Fitting a nanobody to a carboxymuconolactone decarboxylase family protein

The surface this nanobody covered was made of two neighbouring stretches of the target, each a helix running out into a loop. One offered isoleucine, threonine, valine and leucine side chains. The other carried a serine and a pair of glycines, which left its backbone open to contact. The target was a carboxymuconolactone decarboxylase family protein from an Ignavibacteria bacterium.

Target sequence: MNFKHNTAEIKGISRLASAIASDDLIKVRHEIENCITTVNLEMIYEAILQSYLFCGFPAVIETLRIFNELSGGYFKEKEKFDPDNFEARGIKNCRSIYKSNFDKLISNMERFSPDIKQWMIIEGYGKVMGRSGLNLLEREFVNVAVLSTRYYENQLYSHLKGCINNGAGKEEIEEVLYSLKGIAKARNIEQACELLHSFKPK

Starting nanobody: QVQLQESGGGLVQPGGSLRLSCIASGRTSGLYVTGWFRQVPGKERTFVSGISLSSDEEYYVNSVKGRFTISRDRAKNTVYLQMNSLKPEDTAVYYCAARERNAAFKYWGQGTQVTVSS

Here is the predicted structure of the unmutated complex.
């Protein structure tokens, strides 16, 4: 099974991640209101936390404030925090996303900045994307939603590929992209779909 | 299995008051939050207020803060929503709802109509 949760729940957290990325707390509030009656609260919590990788602490803190209010004080028991494991976990997750492109990614990042390469692996793919509550494919949909909203084509390309490499079909990805209508700009959604359809068969 | 039963809705003039009650029965020991949503015809249900059944912490949306008060009677398994200074925009069907610790709000009453009009 490629999804731990159903497609409607994935659309819900994807729309929420897009709202966070739009920097519009009215949209964030609306999407949380929709989610708290239809989506497992742990999924909502994990999607909000992961969004800080792209949106920063202020956006996520304000989103958590709204989520705390609307959920009646949801709290996830603290996951074991094991920094010594983050690098190994990060390499594993990053390889699953990039597959044959992993070595090229690492080489390019090392050339640009050894520091950003290390942080991406340890913090991004290890600390955050290795958390429980969402599997790696579901976490890629959160990333795709954010990157479709704050449109960075190169990173979006990589994470769309990451969805495919982790077992999503183009039709499933496209359905999630269209679910961002009304939150992400229509032009961004169209461009993301065009990018997705440019992928060649393996 | 949990059943929720609301009461206390009605017609009031602007500035008036109502008290809603929600009685929970069945396997209530798993409930973590009980609260109130409201729905205007043609729109989705929206959260109004909730109370933690473990800490008694109260939660309110901004539009009702200072006007609505949530409380509970542990012995009666009942949650109350005291609604004061009612406005026409408070007109809605009010639903009692409850959730377990990690789940969405999945237990619902049948709803009670609140109408605020001159």
């Amino acid at each position: 099974m490629n999804f731990k949760h159903n497609t409607a729940e994935i659309k819900g957290i994807s729309r929420l991640a897009s709202a966070i990325a739009s920097d519009d707390l009215i949209k964030v509030r609306h999407e949380i209101e929709n989610c708290i009656t239809t989506v497992n609260l742990e999924m909502i919590y994990e999607a909000i936390l992961q969004s800080y990788l792209f949106c920063g602490f202020p956006a996520v803190i304000e989103t958590l404030r709204i989520f705390n209010e609307l959920s009646g004080g949801y709290f996830k028991e603290k996951e074991k925090f094991d920094p010594d494991n983050f690098e190994a976990r990060g390499i594993k997750n990053c390889r699953s996303i990039y597959k044959s492109n992993f070595d090229k990614l690492i080489s390019n990042m090392e050339r640009f900045s050894p520091d950003i390469k290390q942080w991406m692996i340890i913090e991004g793919y290890g600390k955050v994307m290795g958390r429980s509550g969402l599997n790696l494919l579901e976490r890629e949909f959160v990333n795709v939603a954010v990157l479709s909203t704050r449109y960075y084509e190169n990173q979006l390309y990589s994470h769309l590929k990451g969805c495919i490499n982790n077992g999503a079909g183009k039709e499933e990805i496209e359905e999630v992209l269209y679910s961002l209508k009304g939150i992400a700009k229509a032009r961004n959604i169209e461009q993301a779909c065009e990018l997705l359809h440019s992928f060649k068969p393996k | 299995q949990v059943q929720l039963q609301e009461s206390g809705g009605g017609l009031v003039q602007p500035g008036g008051s109502l008290r809603l009650s929600c009685i929970a029965s069945g396997r209530t020991s798993g409930l973590y939050v009980t609260g109130w949503f409201r729905q205007v015809p043609g729109k989705e249900r929206t959260f109004v207020s909730g109370i933690s059944l473990s800490s008694d912490e109260e939660y309110y949306v901004n539009s009702v803060k200072g006007r609505f008060t949530i409380s509970r009677d542990r012995a009666k398994n009942t949650v109350y929503l005291q609604m004061n200074s009612l406005k026409p925009e408070d007109t809605a069907v009010y639903y009692c709802a409850a959730r377990e610790r990690n789940a969405a709000f999945k237990y619902w009453g049948q709803g009670t109509q609140v109408t605020v009009s001159s």

All structures and binding outcomes here were computed, not measured. Residues are numbered sequentially along each chain, not by an antibody scheme. Each round made one mutation in the current lead, the best design up to that point.

Round one changed the nanobody's Arg99 to Phe, in CDR3, and was predicted to be severely damaging. The arginine had rested against target Leu41 and hydrogen bonded to the backbone of target Ser71. With phenylalanine, the nanobody could no longer be placed confidently. The ring cannot donate that hydrogen bond, which may be why it failed as a substitute.

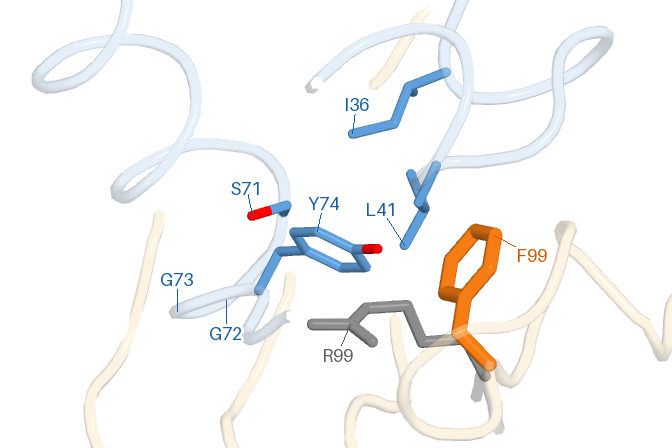
Nanobody Arg99 to Phe, with the old side chain in gray, the new one in orange, and target residues including Leu41 and Ser71 in blue. The close-ups each come from a single predicted structure, whose polar contacts are dashed; the description keeps to bonds found in a majority of the models.

Round two, Phe105 to Val in CDR3, ranked far worse. Phe105 had made a backbone-to-backbone hydrogen bond with target Ile36 and leaned on target Ser71. The variant had no reliable binding position, but a short, branched valine probably could not span the two target stretches as the ring had.

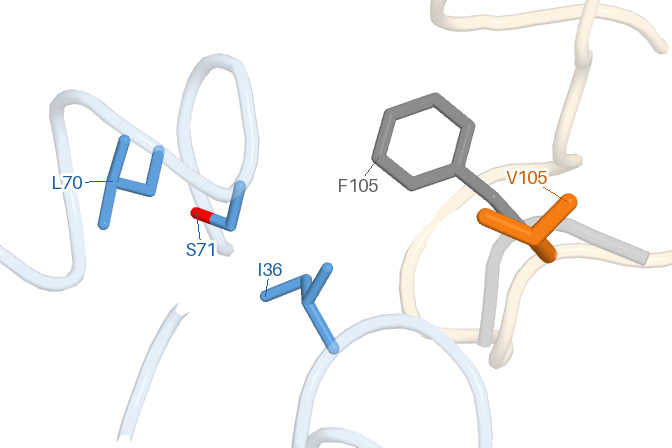
Nanobody Phe105 to Val, beside target Ile36, Leu70 and Ser71.

Next came Ala104 to Ile, also in CDR3, which was expected to reduce affinity sharply. The alanine had sat against target Thr37, and with isoleucine the arrangement of the complex became uncertain. A side chain that branches so near the backbone may have been awkward in this close fit.

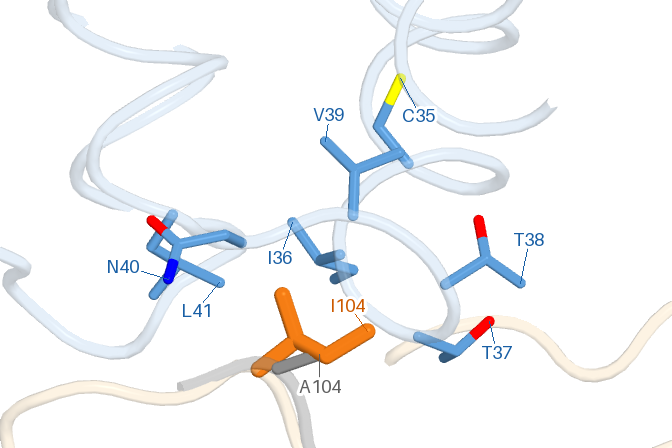
Nanobody Ala104 to Ile, laid onto the earlier design's pose, with target Cys35 through Leu41.

Arg99 to Trp, in round four, was predicted to impair binding heavily. No dependable complex emerged to replace the arginine's contacts with target Leu41 and Ser71. Tryptophan can donate a hydrogen bond, but its bulky, rigid rings presumably could not deliver it to the same spot.

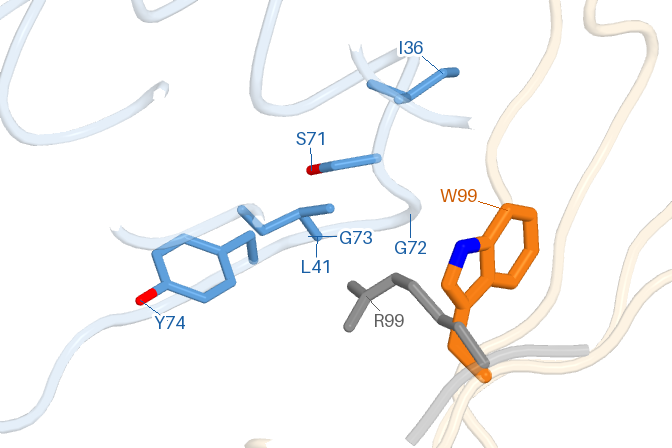
Nanobody Arg99 to Trp, overlaid on the earlier design's pose, near target Leu41, Ser71 and Tyr74.

Round five changed Tyr59 to Lys in CDR2, and the variant ranked worse. The tyrosine had lain over target Gly72 and Gly73, whereas the lysine variant's placement was in doubt. Glycines expose flat peptide backbone, which likely suited an aromatic ring better than a flexible, charged chain.

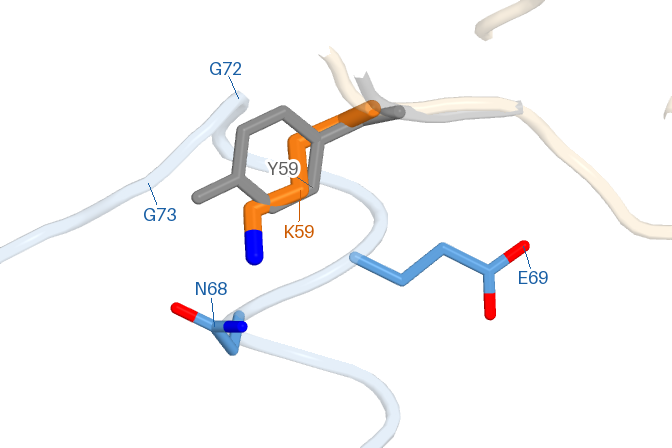
Nanobody Tyr59 to Lys, with target Asn68, Glu69, Gly72 and Gly73.

In round six, Arg99 to Lys ranked far worse. Lysine kept the positive charge, yet the nanobody lost its well-defined position against target Leu41 and Ser71. Together with the aromatic substitutions, this suggested that neither charge nor bulk was enough, and that the site favored arginine's long reach and flat, hydrogen-bonding tip.

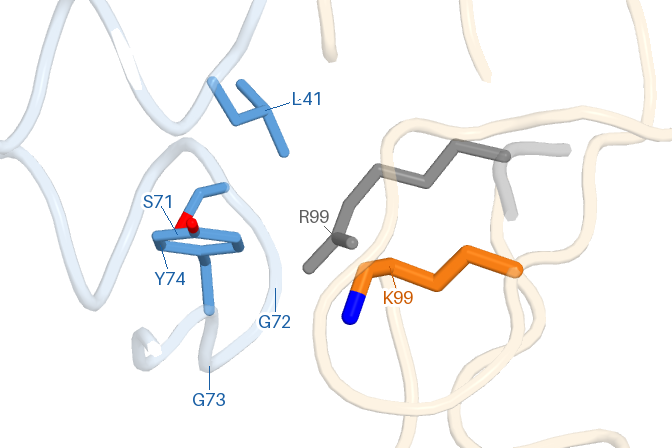
Nanobody Arg99 to Lys, with target Leu41 and Ser71 through Tyr74.

Round seven took Ala103 to Ser in CDR3, a mutation expected to enhance affinity, and this design became the current lead. Both residues only grazed target Leu41, although elsewhere the nanobody's Tyr59 picked up a contact with target Asn68. The local contacts did not explain the gain. Serine may have suited a solvent-facing position or subtly shifted the loop.

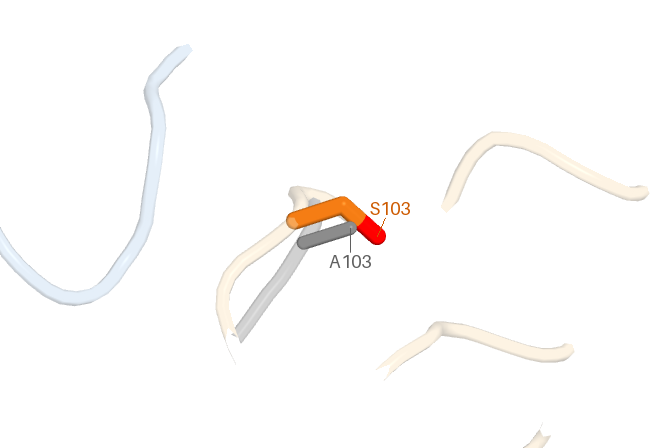
Nanobody Ala103 to Ser, with no target residue near enough to be drawn.

Arg101 to Ile, in CDR3, followed in round eight and was predicted to impair binding. The arginine had brushed target Tyr74 and Phe75, while isoleucine brushed only Phe75. Such faint contacts offered little explanation, though trading a charged residue for a greasy one at the rim of an interface can be costly.

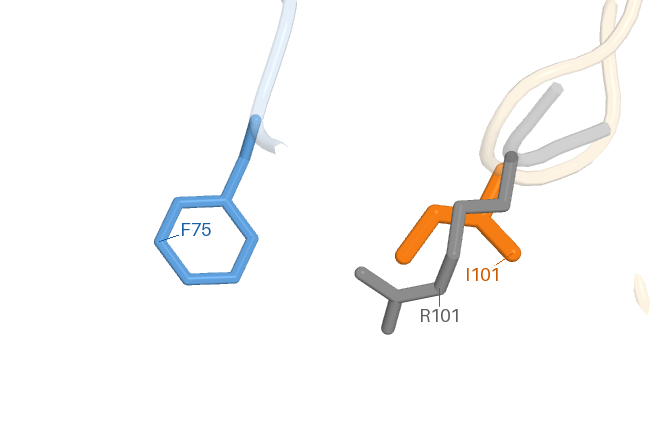
Nanobody Arg101 to Ile, near target Phe75.

Round nine, Tyr59 to Ile, was expected to reduce affinity greatly. In the current lead, the tyrosine covered target Asn68, Glu69, Gly72 and Gly73, and without it no trustworthy placement was found. Since lysine had also lost ground here, the broad ring seemed to matter more than length or hydrophobicity alone.

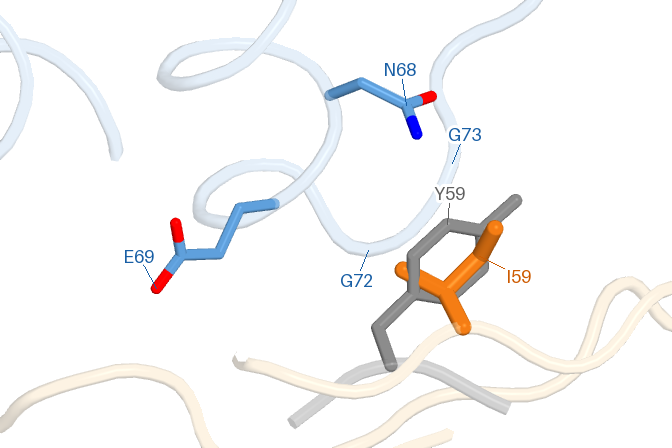
Nanobody Tyr59 to Ile, beside target Asn68, Glu69, Gly72 and Gly73.

Phe105 to Tyr, in round ten, was predicted to improve binding, and it joined Ser103 in the current lead. Tyrosine preserved the backbone hydrogen bond with target Ile36 and the packing against target Ile36 and Ser71. It also added hydrogen bonds to the backbone of target Leu70 and Ser71. Carbonyl groups at the end of a helix often lack partners, and the new hydroxyl plausibly supplied one without disturbing the ring's fit.

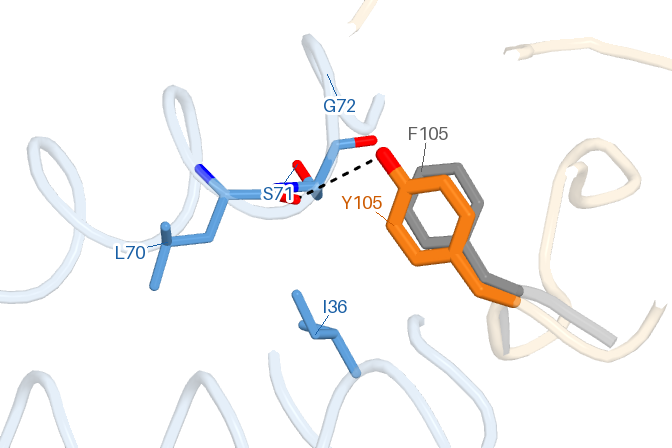
Nanobody Phe105 to Tyr, with target Ile36, Leu70, Ser71 and Gly72.

Round eleven changed Ala104 to Pro, which was predicted to be advantageous and was carried forward too. Proline lay against target Thr37, Thr38 and Val39, just as alanine had in the preceding lead, and the nanobody's Arg99 gained packing against target Ser71. Unlike isoleucine, proline curls back onto its own backbone, so it may have steadied CDR3 while staying compact.

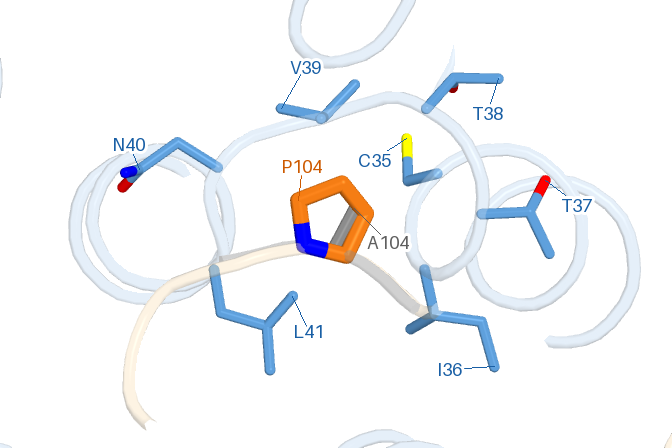
Nanobody Ala104 to Pro, alongside target Cys35 through Leu41.

In round twelve, Tyr105 to Val was predicted to be highly damaging. It removed the ring that touched target Ile36 and Ser71, along with the hydroxyl that reached the target backbone, and the binding position became unclear. Valine had now failed in place of both aromatics, so Ser103 and Pro104 apparently could not make up for a missing ring.

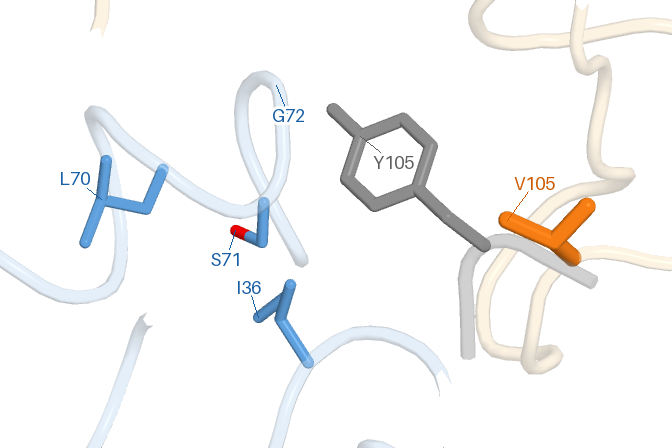
Nanobody Tyr105 to Val, near target Ile36, Leu70, Ser71 and Gly72.

Gly30 to Asp, in CDR1, was predicted to be tolerated in round thirteen, ranking about level with the current lead. Neither residue made a lasting contact with the target, so the added charge probably had little to act on. The mutation was not kept.

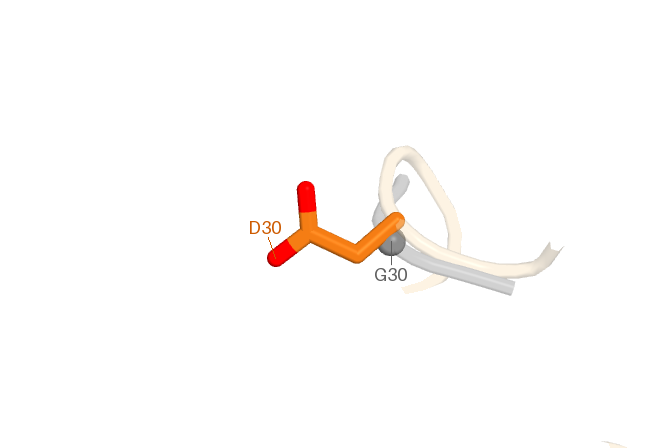
Nanobody Gly30 to Asp, with no target residue within drawing distance.

Round fourteen changed Ser52 to His in CDR2 and left the ranking essentially unchanged. Serine had only skimmed target Gly72, while the larger histidine settled against target Gly73. The extra contact brought no clear predicted benefit, perhaps because burying a polar ring has its own cost, and serine stayed.

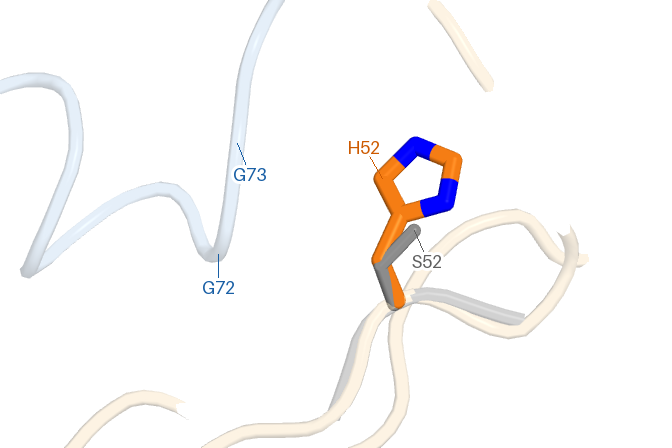
Nanobody Ser52 to His, beside target Gly72 and Gly73.

With Pro104 to Phe, in round fifteen, the design ranked worse. Phenylalanine retained the contacts with target Thr37, Thr38 and Val39 and reached target Ile36 as well, but the nanobody's Asn102 lost its hydrogen bond to target Tyr74. The added bulk, or the loss of proline's stiffness, may have nudged the loop out of its preferred shape.

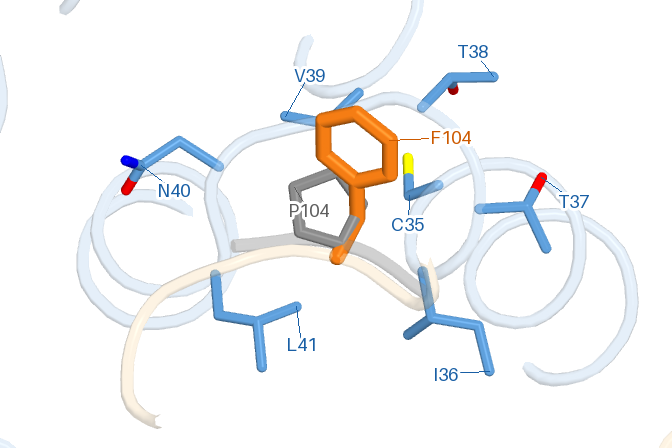
Nanobody Pro104 to Phe, with target Cys35 through Leu41.

The best design overall combined Ala103 to Ser, Ala104 to Pro and Phe105 to Tyr. It ranked far better than the starting nanobody, and its interface was predicted with confidence.

Final nanobody: QVQLQESGGGLVQPGGSLRLSCIASGRTSGLYVTGWFRQVPGKERTFVSGISLSSDEEYYVNSVKGRFTISRDRAKNTVYLQMNSLKPEDTAVYYCAARERNSPYKYWGQGTQVTVSS

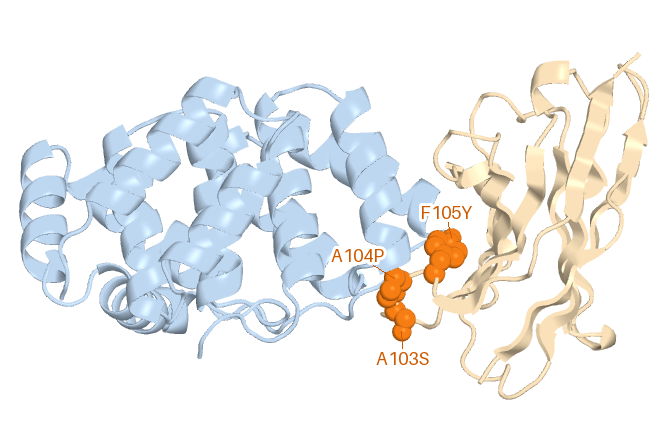
The whole final complex, with the target in pale blue, the nanobody in pale orange, and the side chains that differ from the start as orange spheres.

For this target, the predictions favored a binder whose CDR3 bridged the two helix ends and hydrogen bonded to their exposed backbone. That meant arginine at position 99, reaching target Leu41 and Ser71, and an aromatic ring at 105, preferably tyrosine, linking target Ile36 to Leu70 and Ser71. Between them, the nanobody's Asn102 bonded to target Leu41 and Tyr74, serine was preferred to alanine at 103, and a compact proline at 104 fitted against target Thr37 through Val39. In CDR2, the predictions favored tyrosine at 59, spread over the target's glycine pair. The nanobody's Val33 and its framework residues Phe37, Phe47 and Trp108 completed the modelled interface, though like Asn102 they were never varied.

The predictions went against replacing Arg99, even with lysine, against giving up the rings at 59 and 105, and against isoleucine at 101 or isoleucine or phenylalanine at 104. Simply touching more of the target was not enough. The favored changes were small ones that preserved the existing fit.